Replacements in a nanobody against a CENP-V/GFA domain-containing protein

The target is a CENP-V/GFA domain-containing protein from sordariomyceta.

Target sequence, numbered from its first residue: MPSTRSEDWKSNPPYARPRDEPFTNTLRGSCHCGQVVYHLSRDRPLASKYCHCTDCQTLHGAPFQWAAIFEKHHVAFDRGVEGLAFYSAADKEPAHGLPCKVSCARCGSRIMDEGRNMVLLFPALVEFEGDEEVKANFAPEMHIFYTRRVVDITDGKPKWAGLNDKSELVGETR

Starting nanobody, numbered the same way: QVQLVESGGGLVQVGGSLRLSCVVSGSNFSTNAVGWYRQAPGKRREMVADITRSGGTYYAGSVKGRFTISRDNAKKTSYLQMNNVKPEDTGVYYCRLVLYDDYWGQGTQVTVSS

This is the structural model for those sequences.
Amino acid sequence: MPSTRSEDWKSNPPYARPRDEPFTNTLRGSCHCGQVVYHLSRDRPLASKYCHCTDCQTLHGAPFQWAAIFEKHHVAFDRGVEGLAFYSAADKEPAHGLPCKVSCARCGSRIMDEGRNMVLLFPALVEFEGDEEVKANFAPEMHIFYTRRVVDITDGKPKWAGLNDKSELVGETR
Amino acid sequence: QVQLVESGGGLVQVGGSLRLSCVVSGSNFSTNAVGWYRQAPGKRREMVADITRSGGTYYAGSVKGRFTISRDNAKKTSYLQMNNVKPEDTGVYYCRLVLYDDYWGQGTQVTVSS
Repeated sequence: MPSTRSEDWKSNPPYARPRDEPFTNTLRGSCHCGQVVYHLSRDRPLASKYCHCTDCQTLHGAPFQWAAIFEKHHVAFDRGVEGLAFYSAADKEPAHGLPCKVSCARCGSRIMDEGRNMVLLFPALVEFEGDEEVKANFAPEMHIFYTRRVVDITDGKPKWAGLNDKSELVGETR
Repeated sequence: QVQLVESGGGLVQVGGSLRLSCVVSGSNFSTNAVGWYRQAPGKRREMVADITRSGGTYYAGSVKGRFTISRDNAKKTSYLQMNNVKPEDTGVYYCRLVLYDDYWGQGTQVTVSS
């Protein structure tokens, strides 16, 4: 039997722990109802941003999305993978198709946005347990799609009209 | 259009030091995280270290305390200082703009000899 694409993704991070490298539970994240639990093997994301785009506003019911970027092999679900719901925003279909919106099917908590090699995690789900140094590692470094904002944020961080590598700086910066 | 060029690899004795450089052109270097990765023969490419645009660093456990990643935004360059090298550090070292999966360098060989 040739391999199938749908089964392959379930055998790989973040849906399973990496097979060829150690994974140390460094931080824990969970949905509101507790059904979905994941761990991070590191305490610092590769990037952290506020996204003001209308898709983020609509999908999260919020003025913007706070997202922290990790590689897939730094994230592992420990509980609740069978209770995840998938949404392919590009196709508008409830299916696992990358890029993919992933949520808890029971409580609706937004768990992650899954790309080909990266995941966007939402620090609001991460359990910092009062460790302000680790929490500061997740502080946003910039705003993207700021022209779509519904609220001004005066935090001294760069504010980009679209993506930071492909758009102009449009807001207050320090 | 984005190009990443690694340099500084070579033969180094166990316990020695080596400094790798990654020069990036054709990108907004200062707005992106930079990562160093390595691949030993027969193994998957693994993360070694990365540095965010604001200078926050992270290291794989196998290199923490021995390697130091840095960046010079004016020169669009990232450095990987490798100290107290071990035989398991042997491999091809690549740099990457972390948010661009298609933007890898060609790699530079590091060989640790006893």

Every structure and every binding outcome described here is a computer model's prediction; no assay has measured any of it.

What happens when tyrosine goes in place of Arg96 and arginine in place of Tyr100, both in the third binding loop (CDR3)? In the starting design, Arg96 forms a salt bridge with the target's Glu71, while Tyr100 has no steady partner. The pair is predicted to diminish binding, so the starting design remains the parent. The model does not settle on a reliable placement, so the new contacts can't be read. A likely factor is that tyrosine lacks the positive charge that answers Glu71.

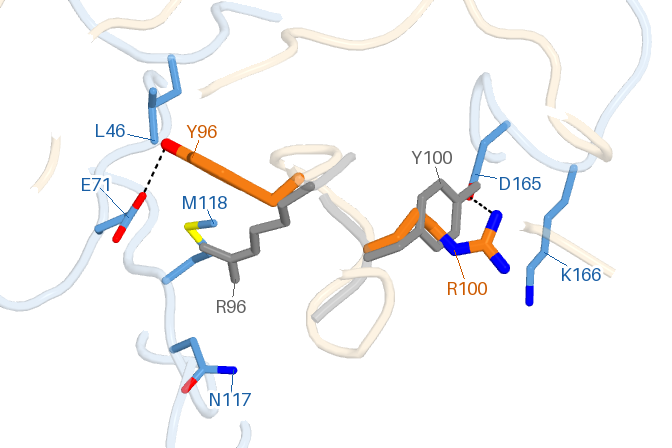
Close-up of tyrosine in place of Arg96 and arginine in place of Tyr100, near target residues Glu71, Asn117 and Met118; old side chains are gray, new ones orange and the target's blue. Only one of the repeated predictions is pictured each time, with dashes for its possible hydrogen bonds; some don't hold up in repeat predictions, and the text doesn't count them.

The second binding loop (CDR2) holds Thr57, which only grazes the target's Arg44, and Tyr58, which lies against Arg42 and hydrogen-bonds to the backbone of Ser41. What do glutamine in place of Thr57 and leucine in place of Tyr58 do? Binding is predicted to diminish greatly, and the parent stays. No dependable pose emerges to show the new contacts. Leucine cannot hydrogen-bond through its side chain, which may matter here, though glutamine's share is unknown.

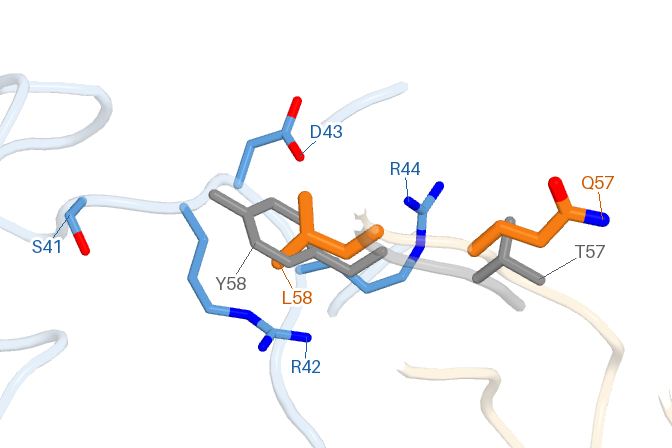
Close-up of leucine in place of Tyr58 and glutamine in place of Thr57, near target residues Ser41, Arg42 and Arg44.

Now consider leucine in place of Asn32, in the first binding loop (CDR1), with tryptophan in place of Tyr100. Asn32 has only slight contact with the target's Asn164 and Asp165, and Tyr100 still has no steady partner. How does binding respond? The two together are predicted to boost it greatly, and both carry forward into a new parent. Leu32 now rests against Asp165, and Trp100 covers Pro99, Asp113, Glu114, Gly115, Met118 and Leu120. Tryptophan's large aromatic surface probably helps, but the round cannot divide the credit.

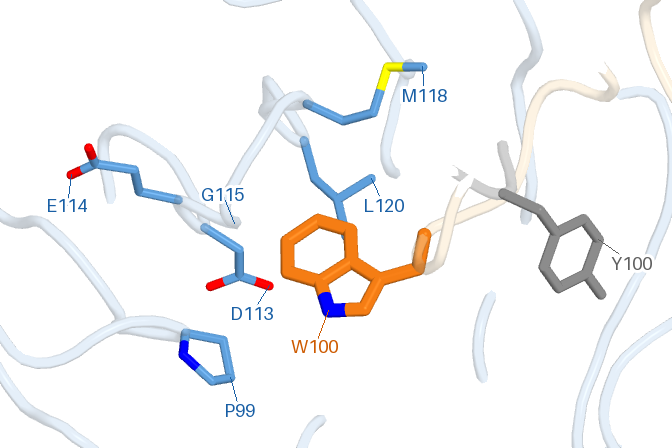
Close-up of tryptophan in place of Tyr100, near target residues Pro99, Glu114, Met118 and Leu120, with the old binder laid onto the new pose.

Would asparagine in place of Gly56 and phenylalanine in place of Tyr58 change much? In CDR2 of the parent, Gly56 grazes the target's Arg44 and Tyr58 lies against Arg42. Predicted binding is essentially unchanged, and the parent is kept. Asn56 gains a hydrogen bond to Arg44, and Phe58 touches His74 as well as Arg42. The contacts don't explain why these additions bring no predicted gain.

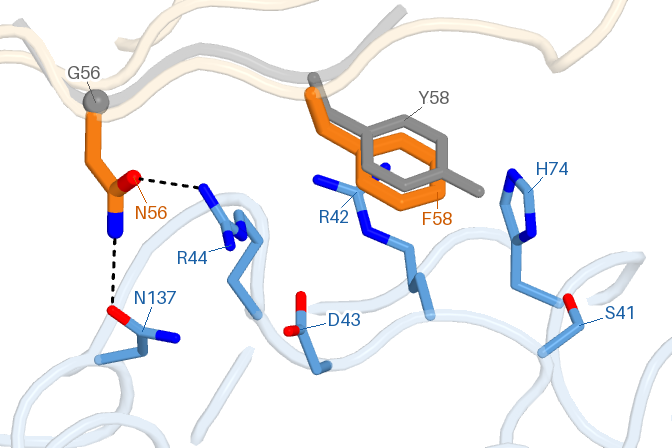
Close-up of phenylalanine in place of Tyr58 and asparagine in place of Gly56, near target residues Arg42, Arg44 and His74.

Thr31, in CDR1, lies against the target's Trp160 and Asn164 and hydrogen-bonds to Asn164 through both backbone and side chain. Arg96 keeps its salt bridge with Glu71. What follows from leucine in place of Thr31 and histidine in place of Arg96? This pair is predicted to diminish binding severely, leaving the parent as it was. The pose is too uncertain to read. Leucine has no polar group to replace threonine's side-chain bonds, a plausible part of the loss.

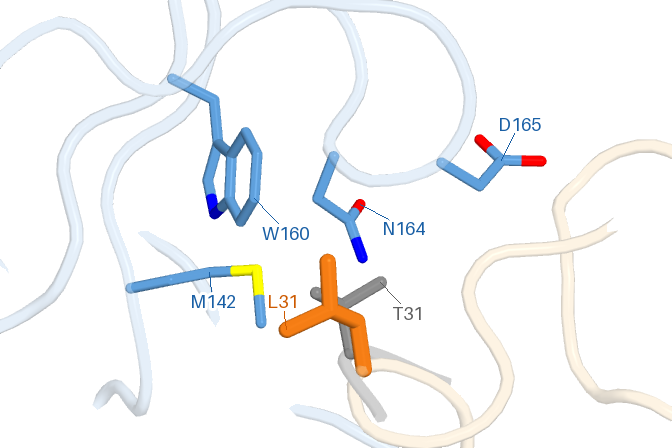
Close-up of leucine in place of Thr31, near target residues Trp160, Asn164 and Asp165.

In CDR3, Val98 rests on the target's Leu46 and Asp102 hydrogen-bonds to Asn117. What is the effect of isoleucine in place of Val98 and glycine in place of Asp102? Together they are predicted to boost binding, and both join the parent. Ile98 reaches Met118 as well as Leu46, while Gly102 has no steady contact. Elsewhere, Asn28 now packs against Trp160, Tyr58 against His74, and Trp100 against Val119. Isoleucine's extra bulk may suit this greasy patch; whether glycine helps is unresolved.

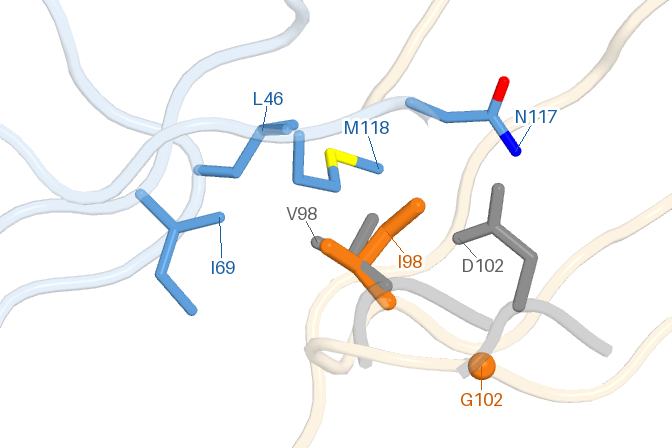
Close-up of isoleucine in place of Val98 and glycine in place of Asp102, near target residues Leu46, Asn117 and Met118.

Leu99 and Tyr103, both in CDR3, lie against the target's Asp165, and Tyr103 also hydrogen-bonds to it. How does the parent fare with glutamine in place of Leu99 and aspartate in place of Tyr103? Binding is predicted to diminish sharply, and neither replacement is kept. Gln99 hydrogen-bonds to Asp165, but Asp103 has no steady contact, and Asn28 loses Trp160. A negative charge near the negative Asp165 is probably unwelcome.

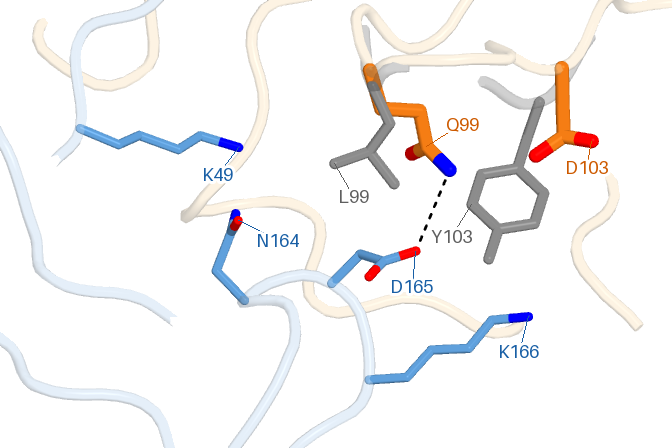
Close-up of glutamine in place of Leu99 and aspartate in place of Tyr103, near target residues Lys49, Asn164 and Asp165.

Can serine stand in place of both Gly26 and Asn28 in CDR1? Gly26 grazes the target's Lys166. Asn28 does more: it packs on Trp160 and Asp165, its side chain bonds to the backbones of Asn164 and Asp165, and its own backbone bonds to that of Asp165. The double replacement is predicted to diminish binding greatly, so the parent stands. Ser28 keeps only its packing on Asp165 and a side-chain bond to that residue's backbone; Ser26 holds nothing steady. Thr57 gains a backbone bond to Arg44, but Thr31, Leu32 and Thr52 each lose a contact. Serine is shorter than asparagine, which may explain its smaller reach.

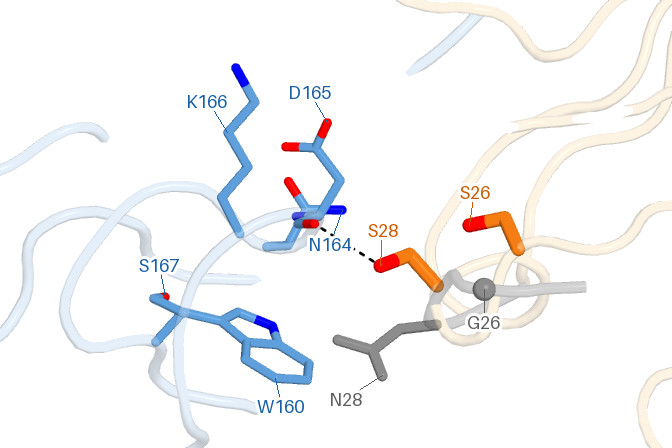
Close-up of serine in place of Asn28 and of Gly26, near target residues Trp160, Asn164 and Asp165.

What if asparagine returns in place of Leu32, and phenylalanine goes in place of Trp100? In the parent, Leu32 rests on the target's Asp165, and Trp100 spans Pro99, Asp113, Glu114, Gly115, Met118, Val119 and Leu120. A large predicted drop in binding follows, and the parent is unchanged. Asn32 only grazes Asn164 and Asp165, and Phe100 keeps just Pro99 and Gly115. Asn28 and Thr31 also lose contacts. Phenylalanine is aromatic but smaller than tryptophan, so it probably covers too little.

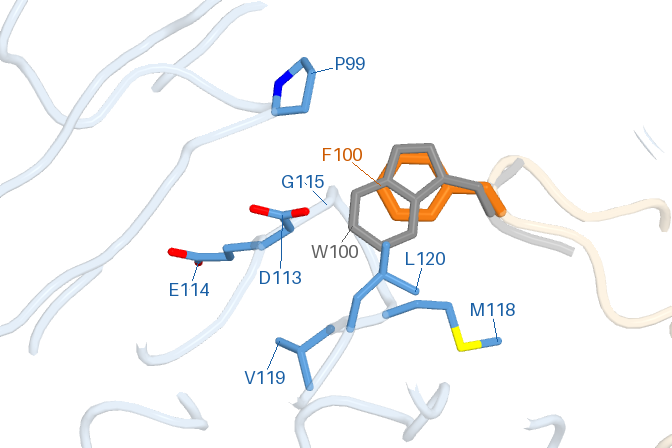
Close-up of phenylalanine in place of Trp100, near target residues Pro99, Glu114, Met118 and Leu120.

With Asn28 making the same contacts as before, and Thr52 in CDR2 lying against the target's Arg44, how do arginine in place of Asn28 and glycine in place of Thr52 perform? They are predicted to diminish binding, and the parent stays. Arg28 still packs on Trp160 and Asp165, but its side chain bonds to the backbones of Lys166 and Ser167 instead. Gly52 has no steady contact, though Met47 gains Leu46. Glycine has no side chain to cover Arg44, one possible reason.

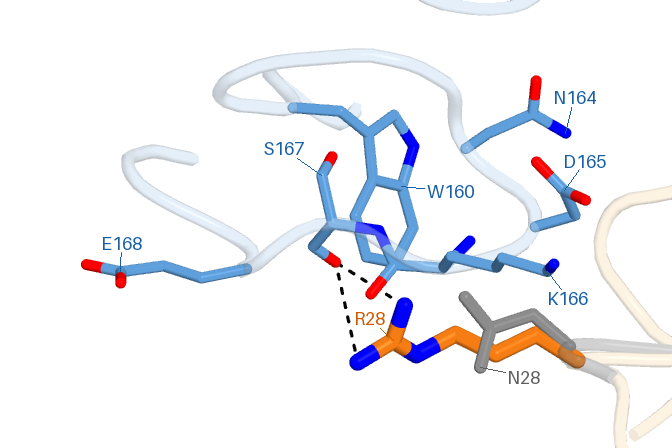
Close-up of arginine in place of Asn28, near target residues Trp160, Asp165, Lys166 and Ser167.

Ala33, in CDR1, grazes the target's Leu46, and Gly56 grazes Arg44. What do isoleucine in place of Ala33 and proline in place of Gly56 bring? The prediction is a heavy loss of binding, and the parent is retained. Ile33 packs on Leu46 and Ala47, and Pro56 touches Arg44 as lightly as glycine did. Yet Asn28 loses Trp160, Asp50 loses Leu46, and Thr52 loses Arg44. The bulkier isoleucine may crowd its neighbors, though proline could contribute.

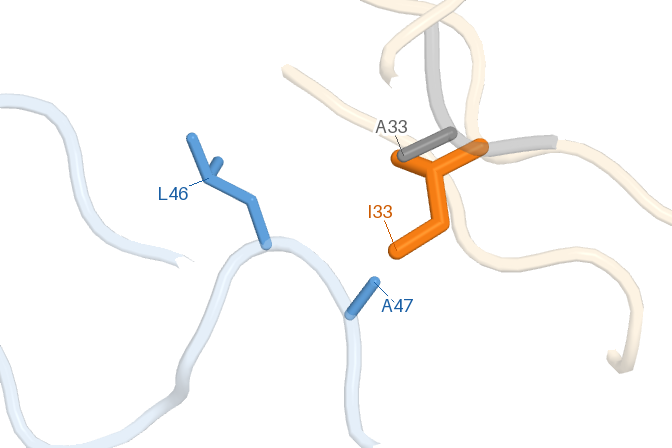
Close-up of isoleucine in place of Ala33, near target residues Leu46 and Ala47.

How does CDR1 take tyrosine in place of Gly26 and asparagine in place of Ser27? In the parent these residues graze the target's Lys166 and Asp165, respectively. Binding is predicted to diminish greatly, and the parent holds. Tyr26 packs on Asp165 and bonds to its backbone, and Arg96 shows its salt bridge with Glu71; Asn27 has no steady contact. Against that, Asn28 loses Trp160 and its backbone bond with Asp165, and Thr31 loses a bond to Asn164's backbone. Tyrosine's size perhaps disturbs those neighbors.

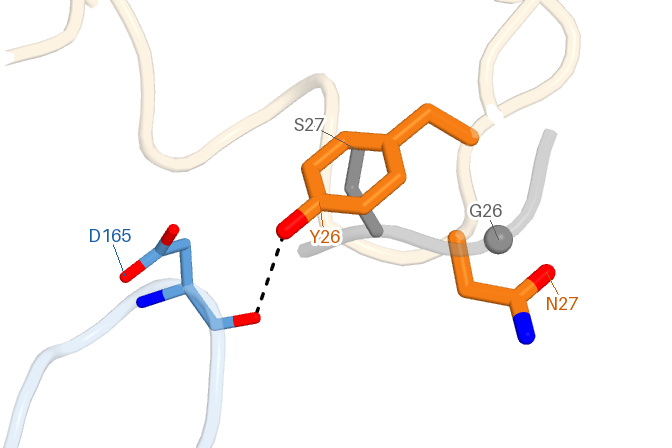
Close-up of tyrosine in place of Gly26 and asparagine in place of Ser27, near target residue Asp165.

Suppose lysine goes in place of Asn28, with its packing and bonds around the target's Trp160, Asn164 and Asp165, and phenylalanine in place of Ala33, which grazes Leu46. What is the result? Binding is again predicted to diminish greatly, and the parent remains. With no trustworthy pose, new contacts cannot be described. Phenylalanine is far larger than alanine, so crowding is plausible, but lysine may be equally at fault.

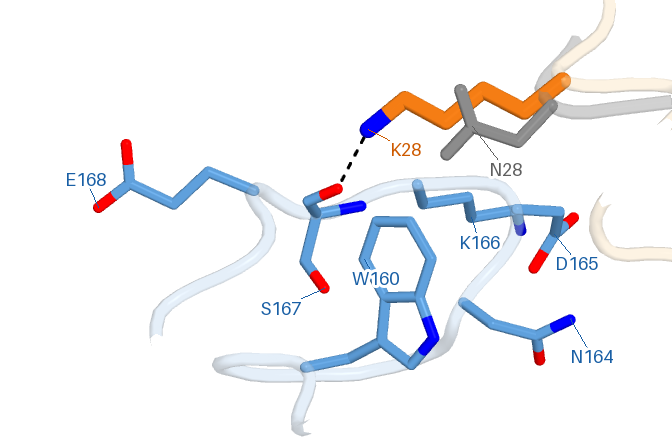
Close-up of lysine in place of Asn28, near target residues Trp160, Asn164 and Asp165.

Does the parent tolerate alanine in place of Gly56, which grazes the target's Arg44, and arginine in place of Ile98, which packs on Leu46 and Met118? A severe loss of binding is predicted, and both are dropped. The model gives no firm placement for either residue. A charged arginine probably fits poorly beside greasy Leu46 and Met118; alanine's effect is unclear.

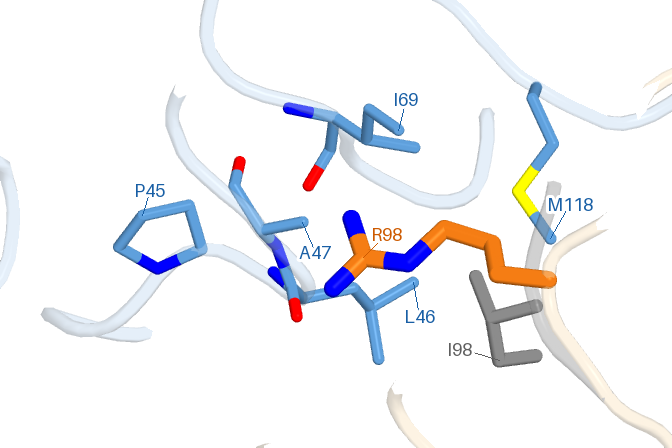
Close-up of arginine in place of Ile98, near target residues Leu46, Ile69 and Met118, with the variant laid onto the earlier design's pose.

In CDR2, Arg53 lies against the target's Glu141 and Met142, while Tyr58 packs on Arg42 and His74 and hydrogen-bonds to His74. What comes of alanine in place of Arg53 and serine in place of Tyr58? The pair is predicted to boost binding, and both enter the parent. Ala53 merely grazes Glu141, and Ser58 hydrogen-bonds to Arg42. Met47 gains Leu46, Ser54 bonds to Glu141, and Arg96 shows its salt bridge with Glu71. The smaller side chains may leave neighbors more room, but the share of each is unknown.

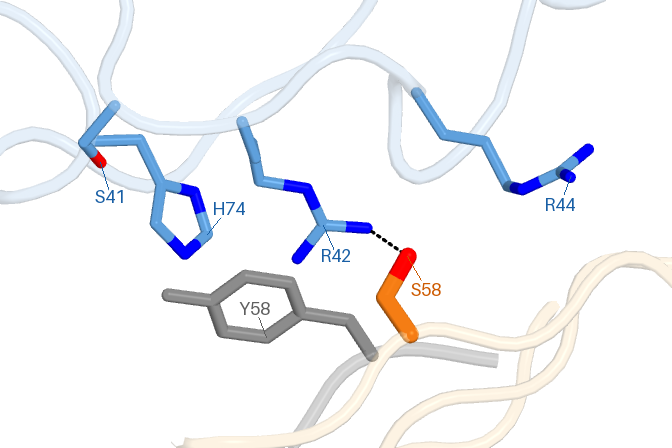
Close-up of serine in place of Tyr58, near target residues Ser41, Arg42 and His74.

What does the parent gain or lose from valine in place of Ile98 and leucine in place of Asp101? Ile98 now packs on the target's Leu46, Ile69 and Met118, and Asp101 forms a salt bridge with Arg116. The two are predicted to diminish binding, so the parent is kept. Val98 retains only Leu46, and Leu101 has no steady contact. Thr52 gains Leu46, but Met47 loses Leu46 and Glu71, and Tyr103 its bond to Asp165. Uncharged leucine cannot pair with Arg116, a likely contributor.

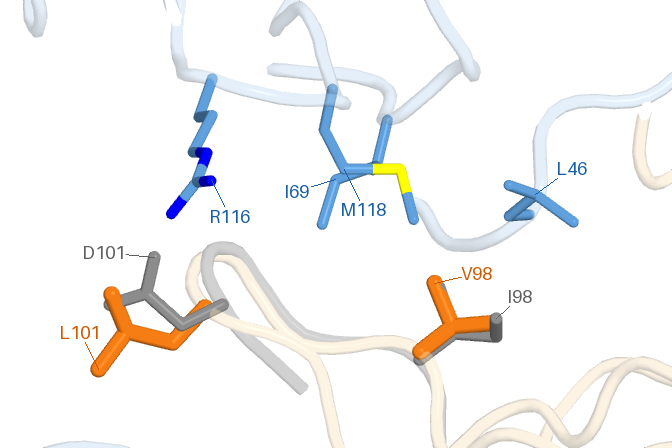
Close-up of valine in place of Ile98 and leucine in place of Asp101, near target residues Leu46, Ile69, Arg116 and Met118.

Ser54 hydrogen-bonds to the target's Glu141, partly through its backbone, and Leu99 packs on Asp165. How do glycine in place of Ser54 and tyrosine in place of Leu99 compare? Predicted binding diminishes, and the parent does not change. Gly54 only grazes Glu141, while Tyr99 still packs on Asp165. Met47 loses Leu46, Ile98 loses Ile69, and Asp101 loses its salt bridge with Arg116. Glycine lacks serine's hydroxyl, which may account for part of this.

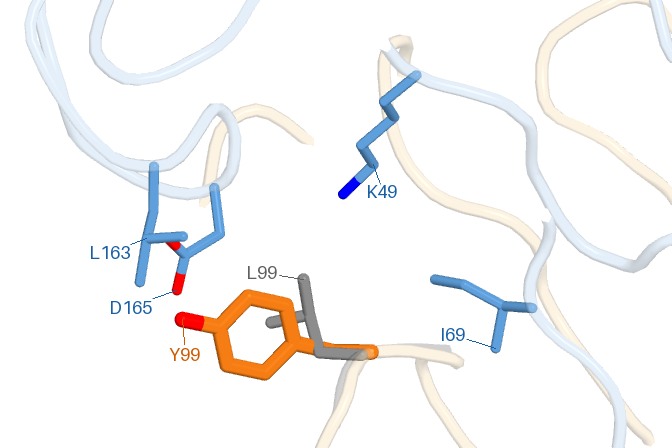
Close-up of tyrosine in place of Leu99, near target residues Lys49, Ile69 and Asp165.

Asn28 now also bonds to the backbone of the target's Ser167, besides its contacts at Trp160, Asn164 and Asp165, and Trp100 covers Asp113, Glu114, Gly115, Met118, Val119 and Leu120. What do valine in place of Asn28 and leucine in place of Trp100 do? They are predicted to diminish binding, and neither is adopted. Val28 only grazes Asn164 and Asp165, and Leu100 only Asp165. Thr52 and Ser54 gain contacts, but Thr31, Leu32 and Tyr37 lose some. Both newcomers are nonpolar and smaller, so lost bonds and lost surface probably both count.

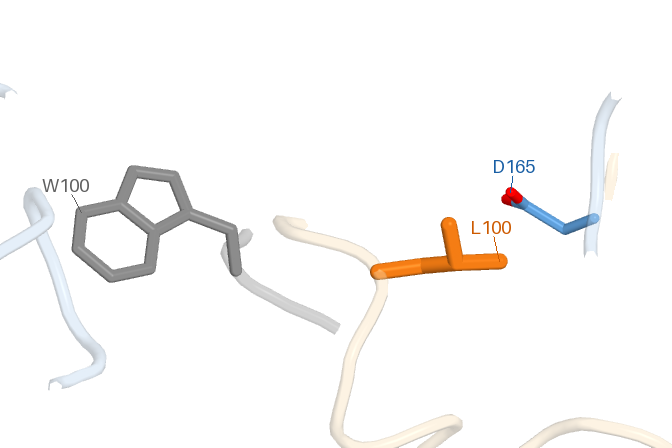
Close-up of leucine in place of Trp100, near target residue Asp165, with the old binder laid onto the new pose.

The best design overall is the parent that carries leucine at 32, alanine at 53, serine at 58, isoleucine at 98, tryptophan at 100 and glycine at 102. Its binding is predicted to be far better than the starting design's.

Best design: QVQLVESGGGLVQVGGSLRLSCVVSGSNFSTLAVGWYRQAPGKRREMVADITASGGTSYAGSVKGRFTISRDNAKKTSYLQMNNVKPEDTGVYYCRLILWDGYWGQGTQVTVSS

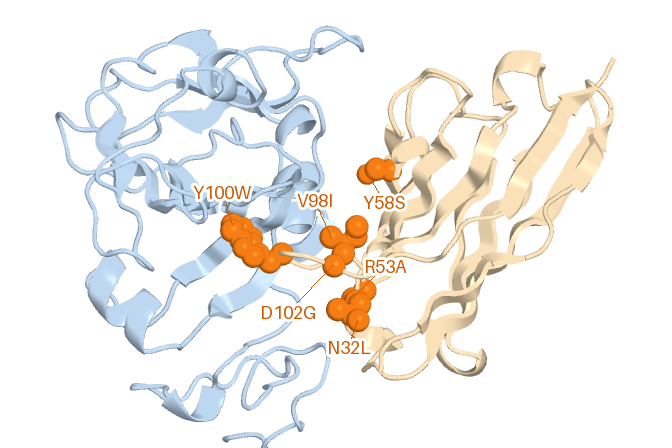
The whole final complex, with the target in pale blue, the binder in pale orange, and the side chains that differ from the start as orange spheres.

What does this target want from a binder? Every round pairs two replacements, so each lesson about a single position is tentative. The predictions favor a broad aromatic at position 100, where tryptophan covers the stretch from Asp113 to Leu120 and every other residue tried belongs to a weaker design. At 98 they favor a greasy, branched side chain, isoleucine over valine, against Leu46 and Met118, and not a charged one. In CDR1 they favor asparagine at 28 and threonine at 31, small polar residues that bond around Asn164 and Asp165, with leucine at 32 beside them. Charge matters too: Arg96 faces Glu71, Asp50 faces Arg42, and Asp101 faces Arg116, although Asp50 is never replaced. Position 58 accepts a small polar serine, and an aromatic there is not essential.

The predictions advise against bulk at 26 and 33, a negative charge at 103 near Asp165, and the loss of Ser54 beside Glu141. They also show that an added contact is no guarantee: several weaker designs gain one while neighboring residues lose theirs.